Mutating a minibinder against a LysR substrate-binding domain

The starting design is a helical minibinder of 67 residues: MSEKLRRIFDEFRRIVKHLRKEFGDEVTKKSLRVMFKSAMKTWLGMTDEEAEKYNDYVDDLYDEHFN

Its target comes from a Burkholderiales LysR substrate-binding domain-containing protein: MKDIAKRGKDPLAGPLKLGVIYTIAPYLLPALVRQVITKSPQMPLVLQENFTVKLLEMLRTGEIDCAILAEPFPDTGLALAPLYDEPFFAAVPSSHALAQQASVTAEQLKSETMLLLGNGHCFRDHVLEVCPEFARFSSDAEGIRKSFEGSSLETIKHMVAAGMGITLVPRLSVPKEALEPKKRGAEESFVKYLPVLDTRSDGSSLPPPTRRVVLAWRRSFTRYEAIAALRNAIYSCELPGVGRLS

Modelled complex:
């Protein structure tokens, strides 16, 4: 029966259920959806945003077909395709002394109040891998500290604008305008974004801190053309500042 | 001068709208006052005392968005 049904079917036809983590979704999905509509209109995306742990469970149960995640996460026997390495940027208030620099070092960040996403975000764990000292820092603001731990990335950016601290953000979340040369007469934004660039003791450059973004699916998933089409669509997206892995 | 001040207060209003959407009742008048003071110190160089003169404004803003 399956062989007979496959003979007459377009292998791309039908929806593909895609989960994406919260710290990737707002910054990738608009471009990805445009590419899929253009290249594979017979394969509409059914989209969900969630935490890594929830997406892994949804993959296991079949509630989604594939997920875009950032490593590390528990080994669950999934098929993985690397997509890109994404650097971190510091987000600081534009009035901050660090905002006058072209870049920052991890050492300069250690003395600052660091705002962190709450538990469940893989990105929080990646930030703490870059600078474990941030685990000891917290907002000094009474009554706000717990809210920041539960916040979205865009909420954390608003907290930075209000002078509550600094944070690290993934490169694709940095507004395009923030990294372009300032036009004459343009008003300054409330947040400045700076690459994290460190040097070794011998003066050579350390690689910028990054996270690896991957596509994950169950090994038993049989629509391999759909996975390939999705990978090609992601590859066709304009993803400034990332290290592509294809 | 009043254009810059208006822009800063408009930015704070955007922050308040975002906080209502994300957190609802978890935001308190006290926490909003702390956040407002931080913003005014950061952008305008206000002292604690100067920023605290706006506590009634901040409480009204809270009532407007959270009640």
């Amino acid at each position: 029966m399956k062989d007979i049904a496959k003979r007459g079917k377009d292998p791309l036809a039908g929806p593909l259920k895609l989960g994406v983590i919260y710290t990737i979704a707002p910054y990738l999905l608009p471009a990805l959806v445009r590419q899929v509509i253009t290249k594979s209109p017979q394969m509409p995306l059914v989209l969900q945003e969630n935490f890594t742990v929830k997406l892994l469970e949804m993959l296991r149960t079949g509630e989604i077909d594939c997920a875009i995640l950032a490593e590390p996460f528990p080994d669950t026997g999934l098929a993985l395709a690397p997509l890109y390495d994404e650097p971190f940027f510091a987000a600081v208030p534009s009035s901050h002394a660090l905002a006058q620099q072209a870049s920052v070092t991890a050492e300069q960040l250690k003395s600052e109040t660091m705002l962190l996403l709450g538990n469940g975000h893989c990105f929080r764990d990646h930030v703490l891998e870059v600078c474990p000292e941030f685990a000891r820092f917290s907002s000094d603001a009474e009554g706000i500290r717990k809210s920041f731990e539960g916040s979205s990335l865009e909420t954390i950016k608003h907290m930075v604008a209000a002078g509550m601290g600094i944070t690290l953000v993934p490169r694709l979340s940095v507004p395009k305008e923030a990294l372009e040369p300032k036009k004459r007469g343009a008003e300054e934004s409330f947040v400045k974004y700076l690459p994290v660039l460190d040097t070794r003791s011998d003066g050579s450059s350390l690689p910028p801190p990054t996270r690896r973004v991957v596509l994950a699916w169950r090994r038993s998933f049989t629509r391999y053309e759909a996975i390939a089409a999705l990978r090609n669509a992601i590859y066709s997206c304009e993803l400034p500042g990332v290290g592509r892995l294809s | 001068m009043s254009e810059k001040l208006r822009r800063i207060f408009d930015e704070f209003r955007r922050i308040v709208k975002h906080l209502r959407k994300e957190f609802g009742d978890e935001v308190t008048k006290k926490s909003l006052r702390v956040m407002f003071k931080s913003a005014m110190k950061t952008w305008l160089g206000m002292t604690d005392e100067e920023a605290e003169k706006y506590n009634d404004y901040v409480d009204d803003l809270y009532d407007e968005h959270f009640n």

Along binder helix 1, R7, I8 and E11 meet the target loop spanning E187 to F190, while I15, H18 and F23 lie by the target helix bearing T155 and H158. On binder helix 2, S38, A39, T42 and W43 gather around target A161 to G163. Every structure here is modeled, and every verdict on binding is a prediction drawn from those models.

Binder T42 rests on target G163, and its backbone hydrogen-bonds to target S95. What does T42H do? The mutant ranks worse than the start, which remains the baseline, the best design so far. It finds no reliable placement, perhaps because a ring fits poorly so near the target backbone.

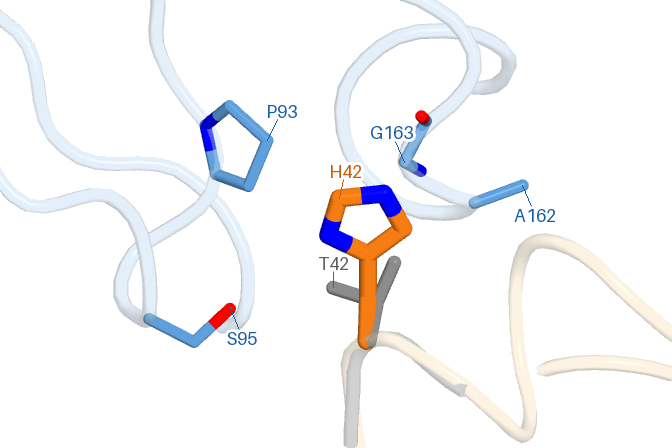
T42H overlaid on the baseline near target S95 and G163, with the old side chain gray, the new one orange and target residues blue. Throughout, dashed lines are the polar contacts of just the one model drawn; some don't hold up in repeat predictions, and the text doesn't count them.

Binder R7 forms a salt bridge with target E187 and a hydrogen bond to the target's E188 backbone, while binder E11 touches target F190. How does R7L/E11D fare? It underperforms badly in silico and has no dependable pose. Losing arginine's polar contacts or shortening the acid could each be responsible.

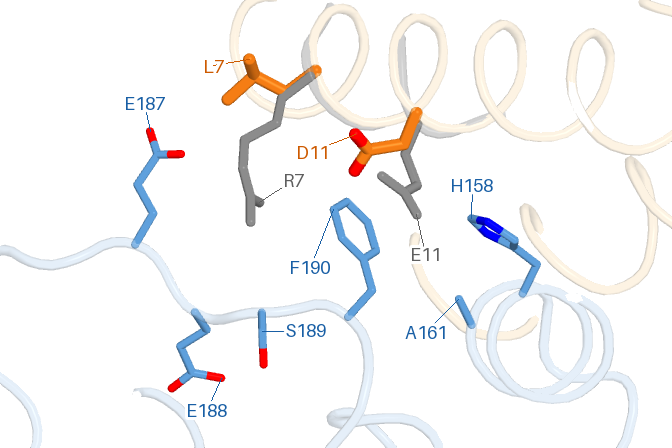
R7L/E11D overlaid near target E187, E188 and F190.

Binder L19 has no steady partner, whereas W43 touches target S94, A161 and F190. Does L19W/W43H help or hurt? It is predicted to improve binding and becomes the baseline. The binder shifts, and W19 hydrogen-bonds to target H158. H43 keeps tryptophan's bond to the target's A161 backbone and adds one to target S95. A smaller, polar ring may suit that loop, though neither mutation is tested alone.

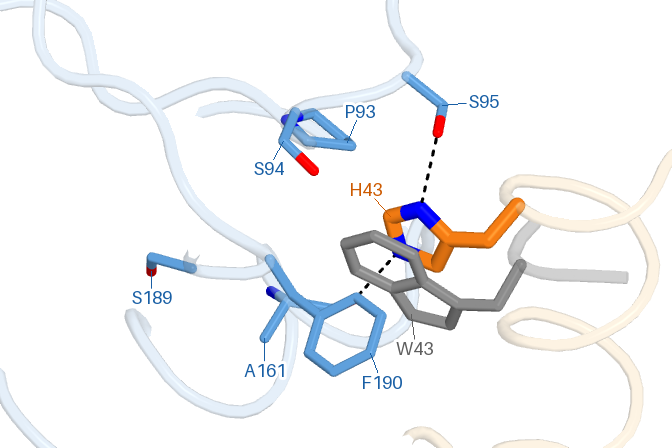
W43H among target P93, S95, A161 and F190.

What about R6Y/W19Y, where R6 has no lasting contact and W19 bonds to target H158? The mutant ranks far worse. Its placement is uncertain, so contacts cannot show which tyrosine is at fault.

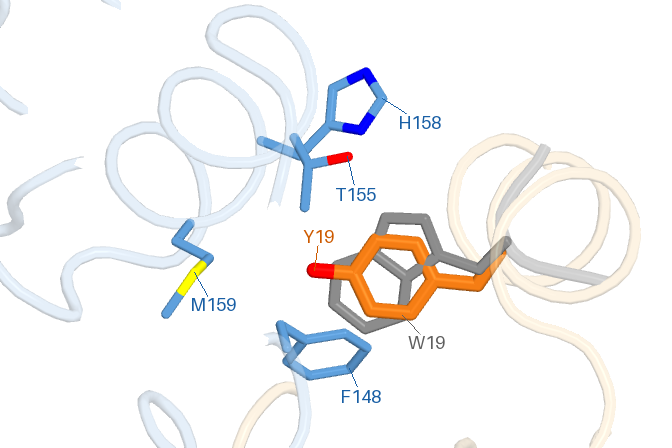
W19Y overlaid near target F148 and H158.

Binder R7 still pairs with target E187 and now also touches target F190. How does R7Y compare? It is predicted to impair binding severely, and no convincing pose emerges. Tyrosine cannot form the salt bridge, a plausible cost beside this acidic loop.

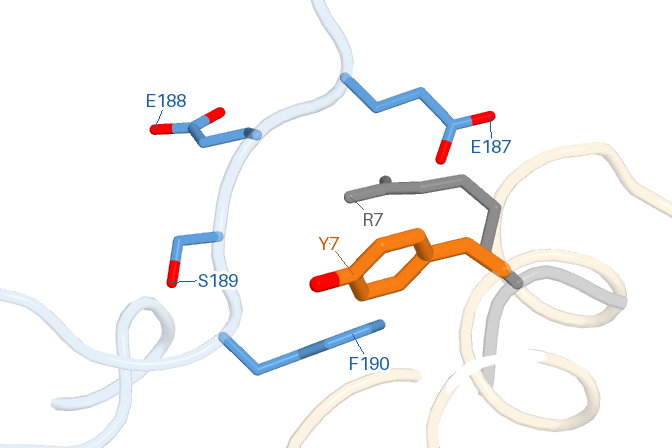
R7Y overlaid near target E187 and F190.

W19L/T42R replaces the tryptophan bonded to target H158 and the threonine against target P93 and G163. Where does it rank? Far below the baseline, with no settled binding mode. Arginine may crowd position 42, as histidine seems to, but the two effects are not separated.

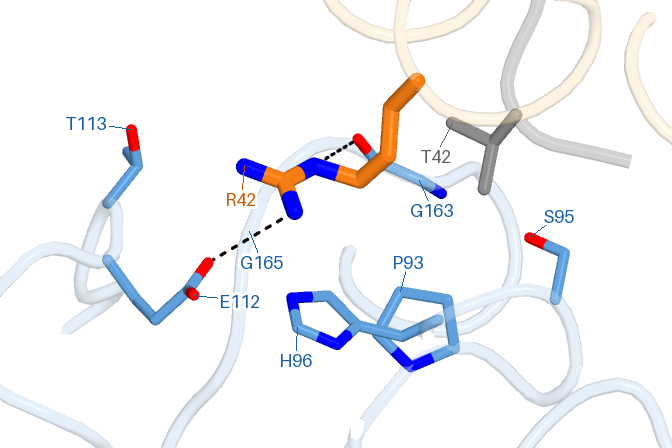
T42R near target P93, S95 and G163.

Binder S38 hydrogen-bonds to the target backbone at A162 and G163, and T42 sits on target P93 and G163. What follows from S38H/T42Y? The mutant underperforms heavily in silico and cannot be placed with confidence. Two rings probably need more room than this close approach allows.

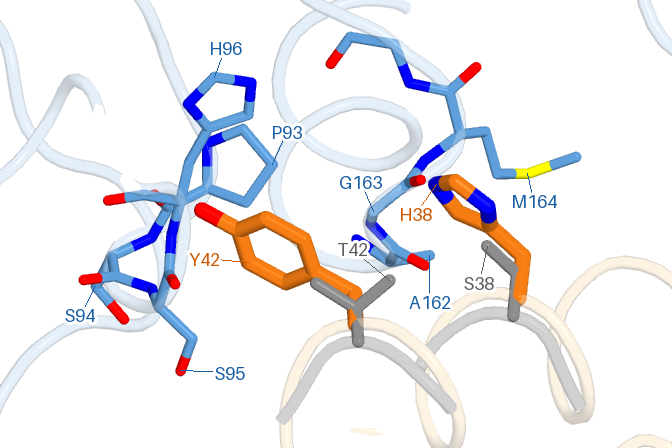
S38H/T42Y overlaid near target P93, A162 and G163.

Binder E11 lies against target F190. What happens with E11Y? It outperforms the baseline in silico and is carried forward. In a shifted pose, Y11 packs against target A161 and F190 and hydrogen-bonds to target H158, although R7 loses its backbone bond to target E188. Tyrosine seems suited to this mixed surface, offering a ring to the nonpolar groups and a hydroxyl to the histidine.

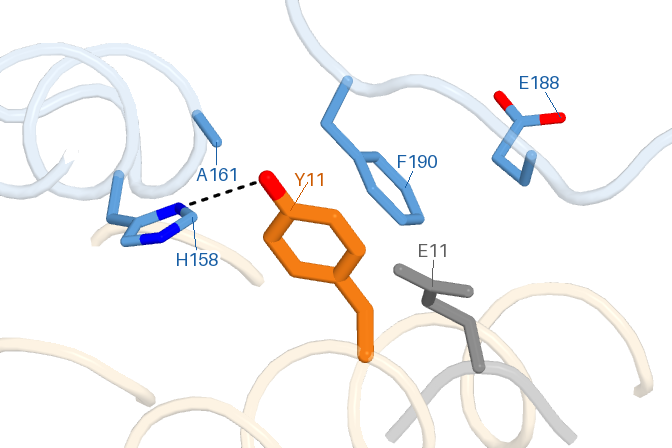
E11Y with target H158, A161 and F190.

Binder I8 also leans on target F190, while S31 only grazes target L128. How does I8Q/S31L do? It ranks far worse and yields no trustworthy pose. A polar amide may be a poor partner for phenylalanine, though the added bulk at position 31 could also matter.

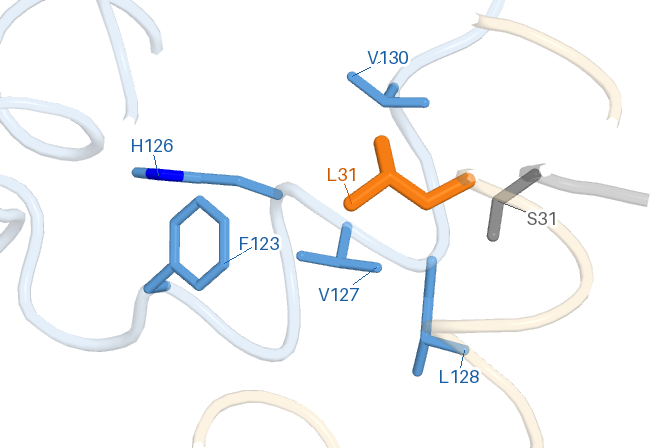
S31L overlaid near target F123 and L128.

In this baseline, R7 merely brushes target E188 and F190, and F23 contacts target F123 and R124. What is the effect of R7F/F23V? It is predicted to impair binding. F7 meets target E188, V23 meets target S147 and F148, and binder E22 gains hydrogen bonds to target S152 and T155. These gains apparently fail to offset removing a positive charge near the acidic loop, shrinking residue 23, or both.

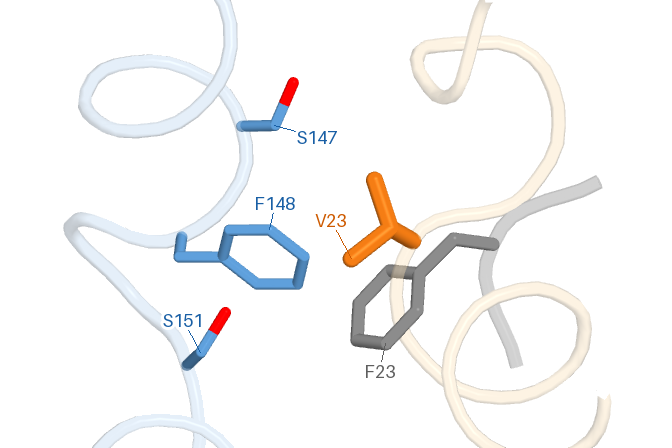
F23V beside target S147, F148 and S151.

S38M changes only the serine bonded to the backbone of target A162 and G163. Is the result better or worse? It ranks worse. Methionine just skims those residues and loses the hydrogen bonds, which suggests that the small hydroxyl matters here.

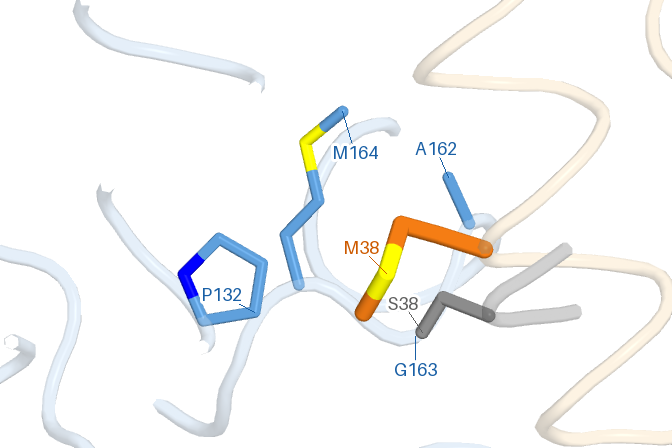
S38M beside target A162 and G163.

Binder H65, on helix 3, makes no consistent target contact. What does H65I change? It ranks better and joins the baseline. I65 also stays clear of the target. Elsewhere, W19 gains contact with target F148 and H43 loses contact with target P93, but the contacts offer no clear explanation.

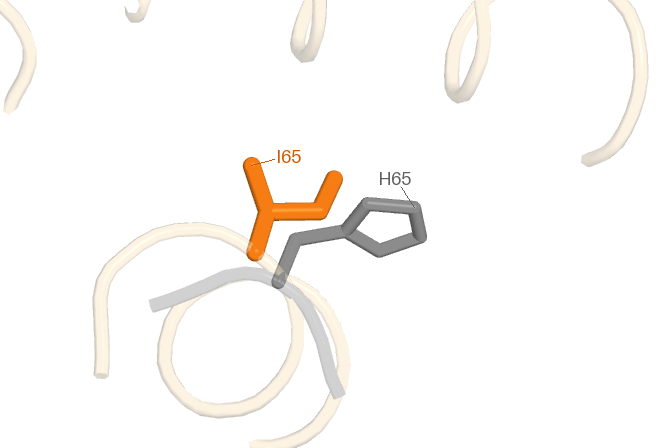
H65I, with no target residue close enough to draw.

Binder E22 lightly touches target S152 and T155, and S38 retains its bonds to target A162 and G163. How does E22Y/S38H perform? It underperforms by a wide margin in silico, with no well-defined pose. Replacing serine is again a likely cost, although the tyrosine may contribute.

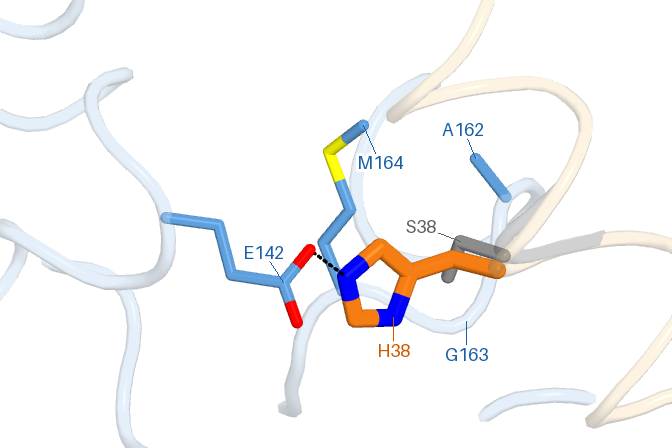
S38H near target A162, G163 and M164.

What if S38F alone replaces that backbone-bonded serine? The mutation is predicted to impair binding greatly. F38 packs against target G163 and M164, but the hydrogen bonds are gone. Nonpolar contact appears a poor substitute for satisfying the target's polar backbone groups.

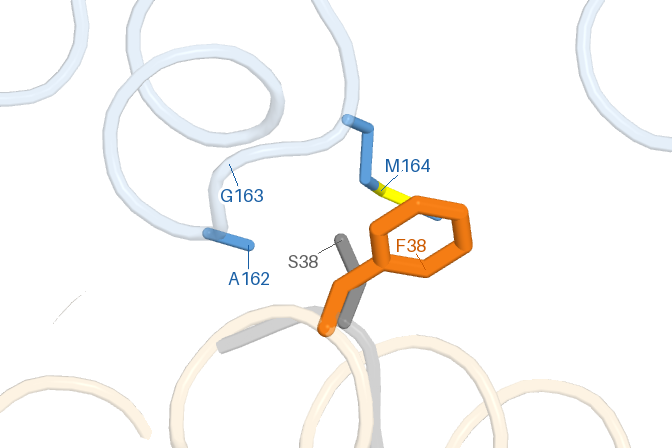
S38F with target A162, G163 and M164.

Binder W19 now rests against target F148 and H158, while S31 scarcely reaches target I144. What comes of W19L/S31T? The mutant outperforms the baseline in silico and replaces it, restoring the original leucine. L19 only grazes target T155, and T31 has no steady contact. Binder F12 leaves target A161 and A162, but Y11 regains its bond to target H158, and H18 contacts target E154 and bonds to target T155. The smaller residue 19 may let helix 1 settle differently, though T31 could share the credit.

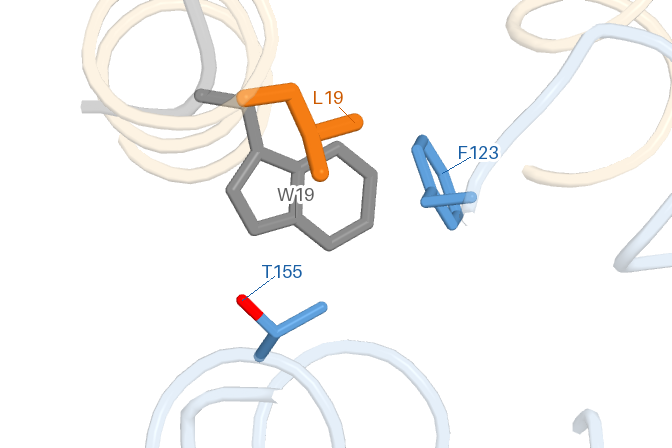
W19L near target F123 and T155.

Binder E22 now hydrogen-bonds to target S152 and T155, while E26, in a binder loop, has no regular partner. Where does E22W/E26M land? It ranks far worse. Neither new side chain holds a target contact, so losing the bonds from E22 is the likelier cause.

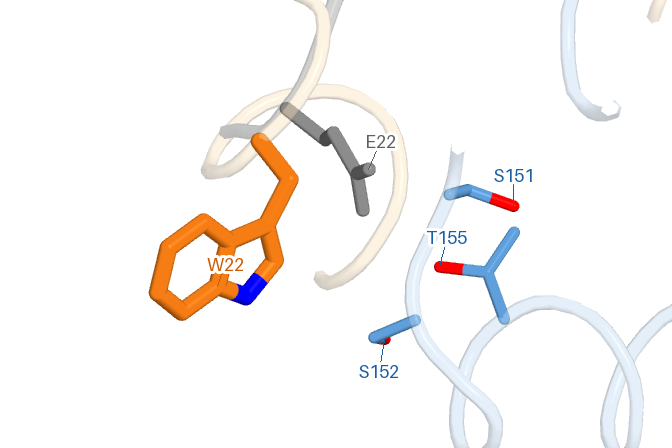
E22W near target S151, S152 and T155.

Binder M35 touches target A162. How does M35Y turn out? It underperforms sharply in silico. Y35 reaches target I144, M159, A162 and M164, yet Y11 loses its bond to target H158 and H18 parts from target E154. The rigid ring may gain local packing by disturbing the fit of helix 1.

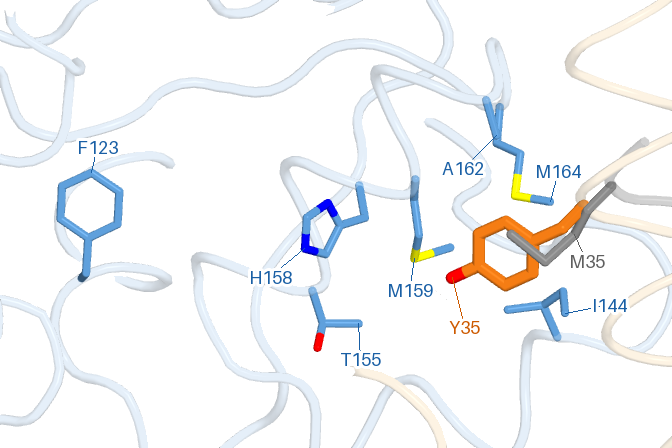
M35Y among target I144, M159, A162 and M164.

The best design overall carries E11Y/S31T/W43H/H65I, ranks far better than the start and has a confidently predicted interface: MSEKLRRIFDYFRRIVKHLRKEFGDEVTKKTLRVMFKSAMKTHLGMTDEEAEKYNDYVDDLYDEIFN

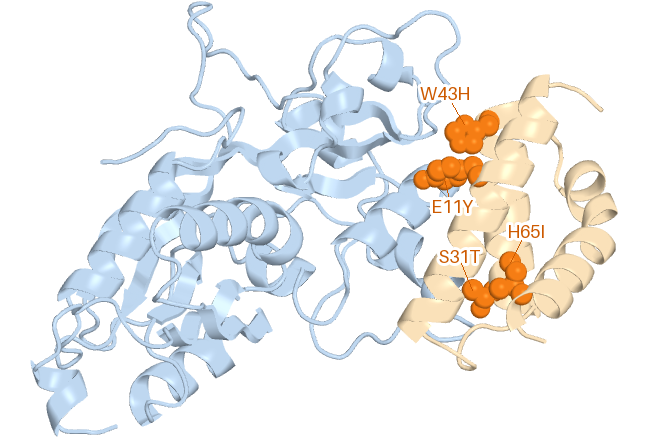
The final complex, with the target pale blue, the binder pale orange and side chains that differ from the start as orange spheres.

On binder helix 1, the predictions favor arginine at 7 beside the target's acidic loop, nonpolar I8 against target F190, and tyrosine at 11 spanning target H158, A161 and F190. Binder I15, H18 and F23 cover the target helix around T155 and H158, while E22 supplies hydrogen bonds to target S152 and T155. Leucine suffices at 19, at least alongside T31.

On binder helix 2, they favor flexible M35 and small residues, S38, A39 and T42, close against target A162 and G163, with histidine at 43 bonding to target S95 and A161. The changes to avoid are bulk at 38 or 42, tyrosine at 35, and trading the polar contacts of positions 7, 22 and 38 for nonpolar surface.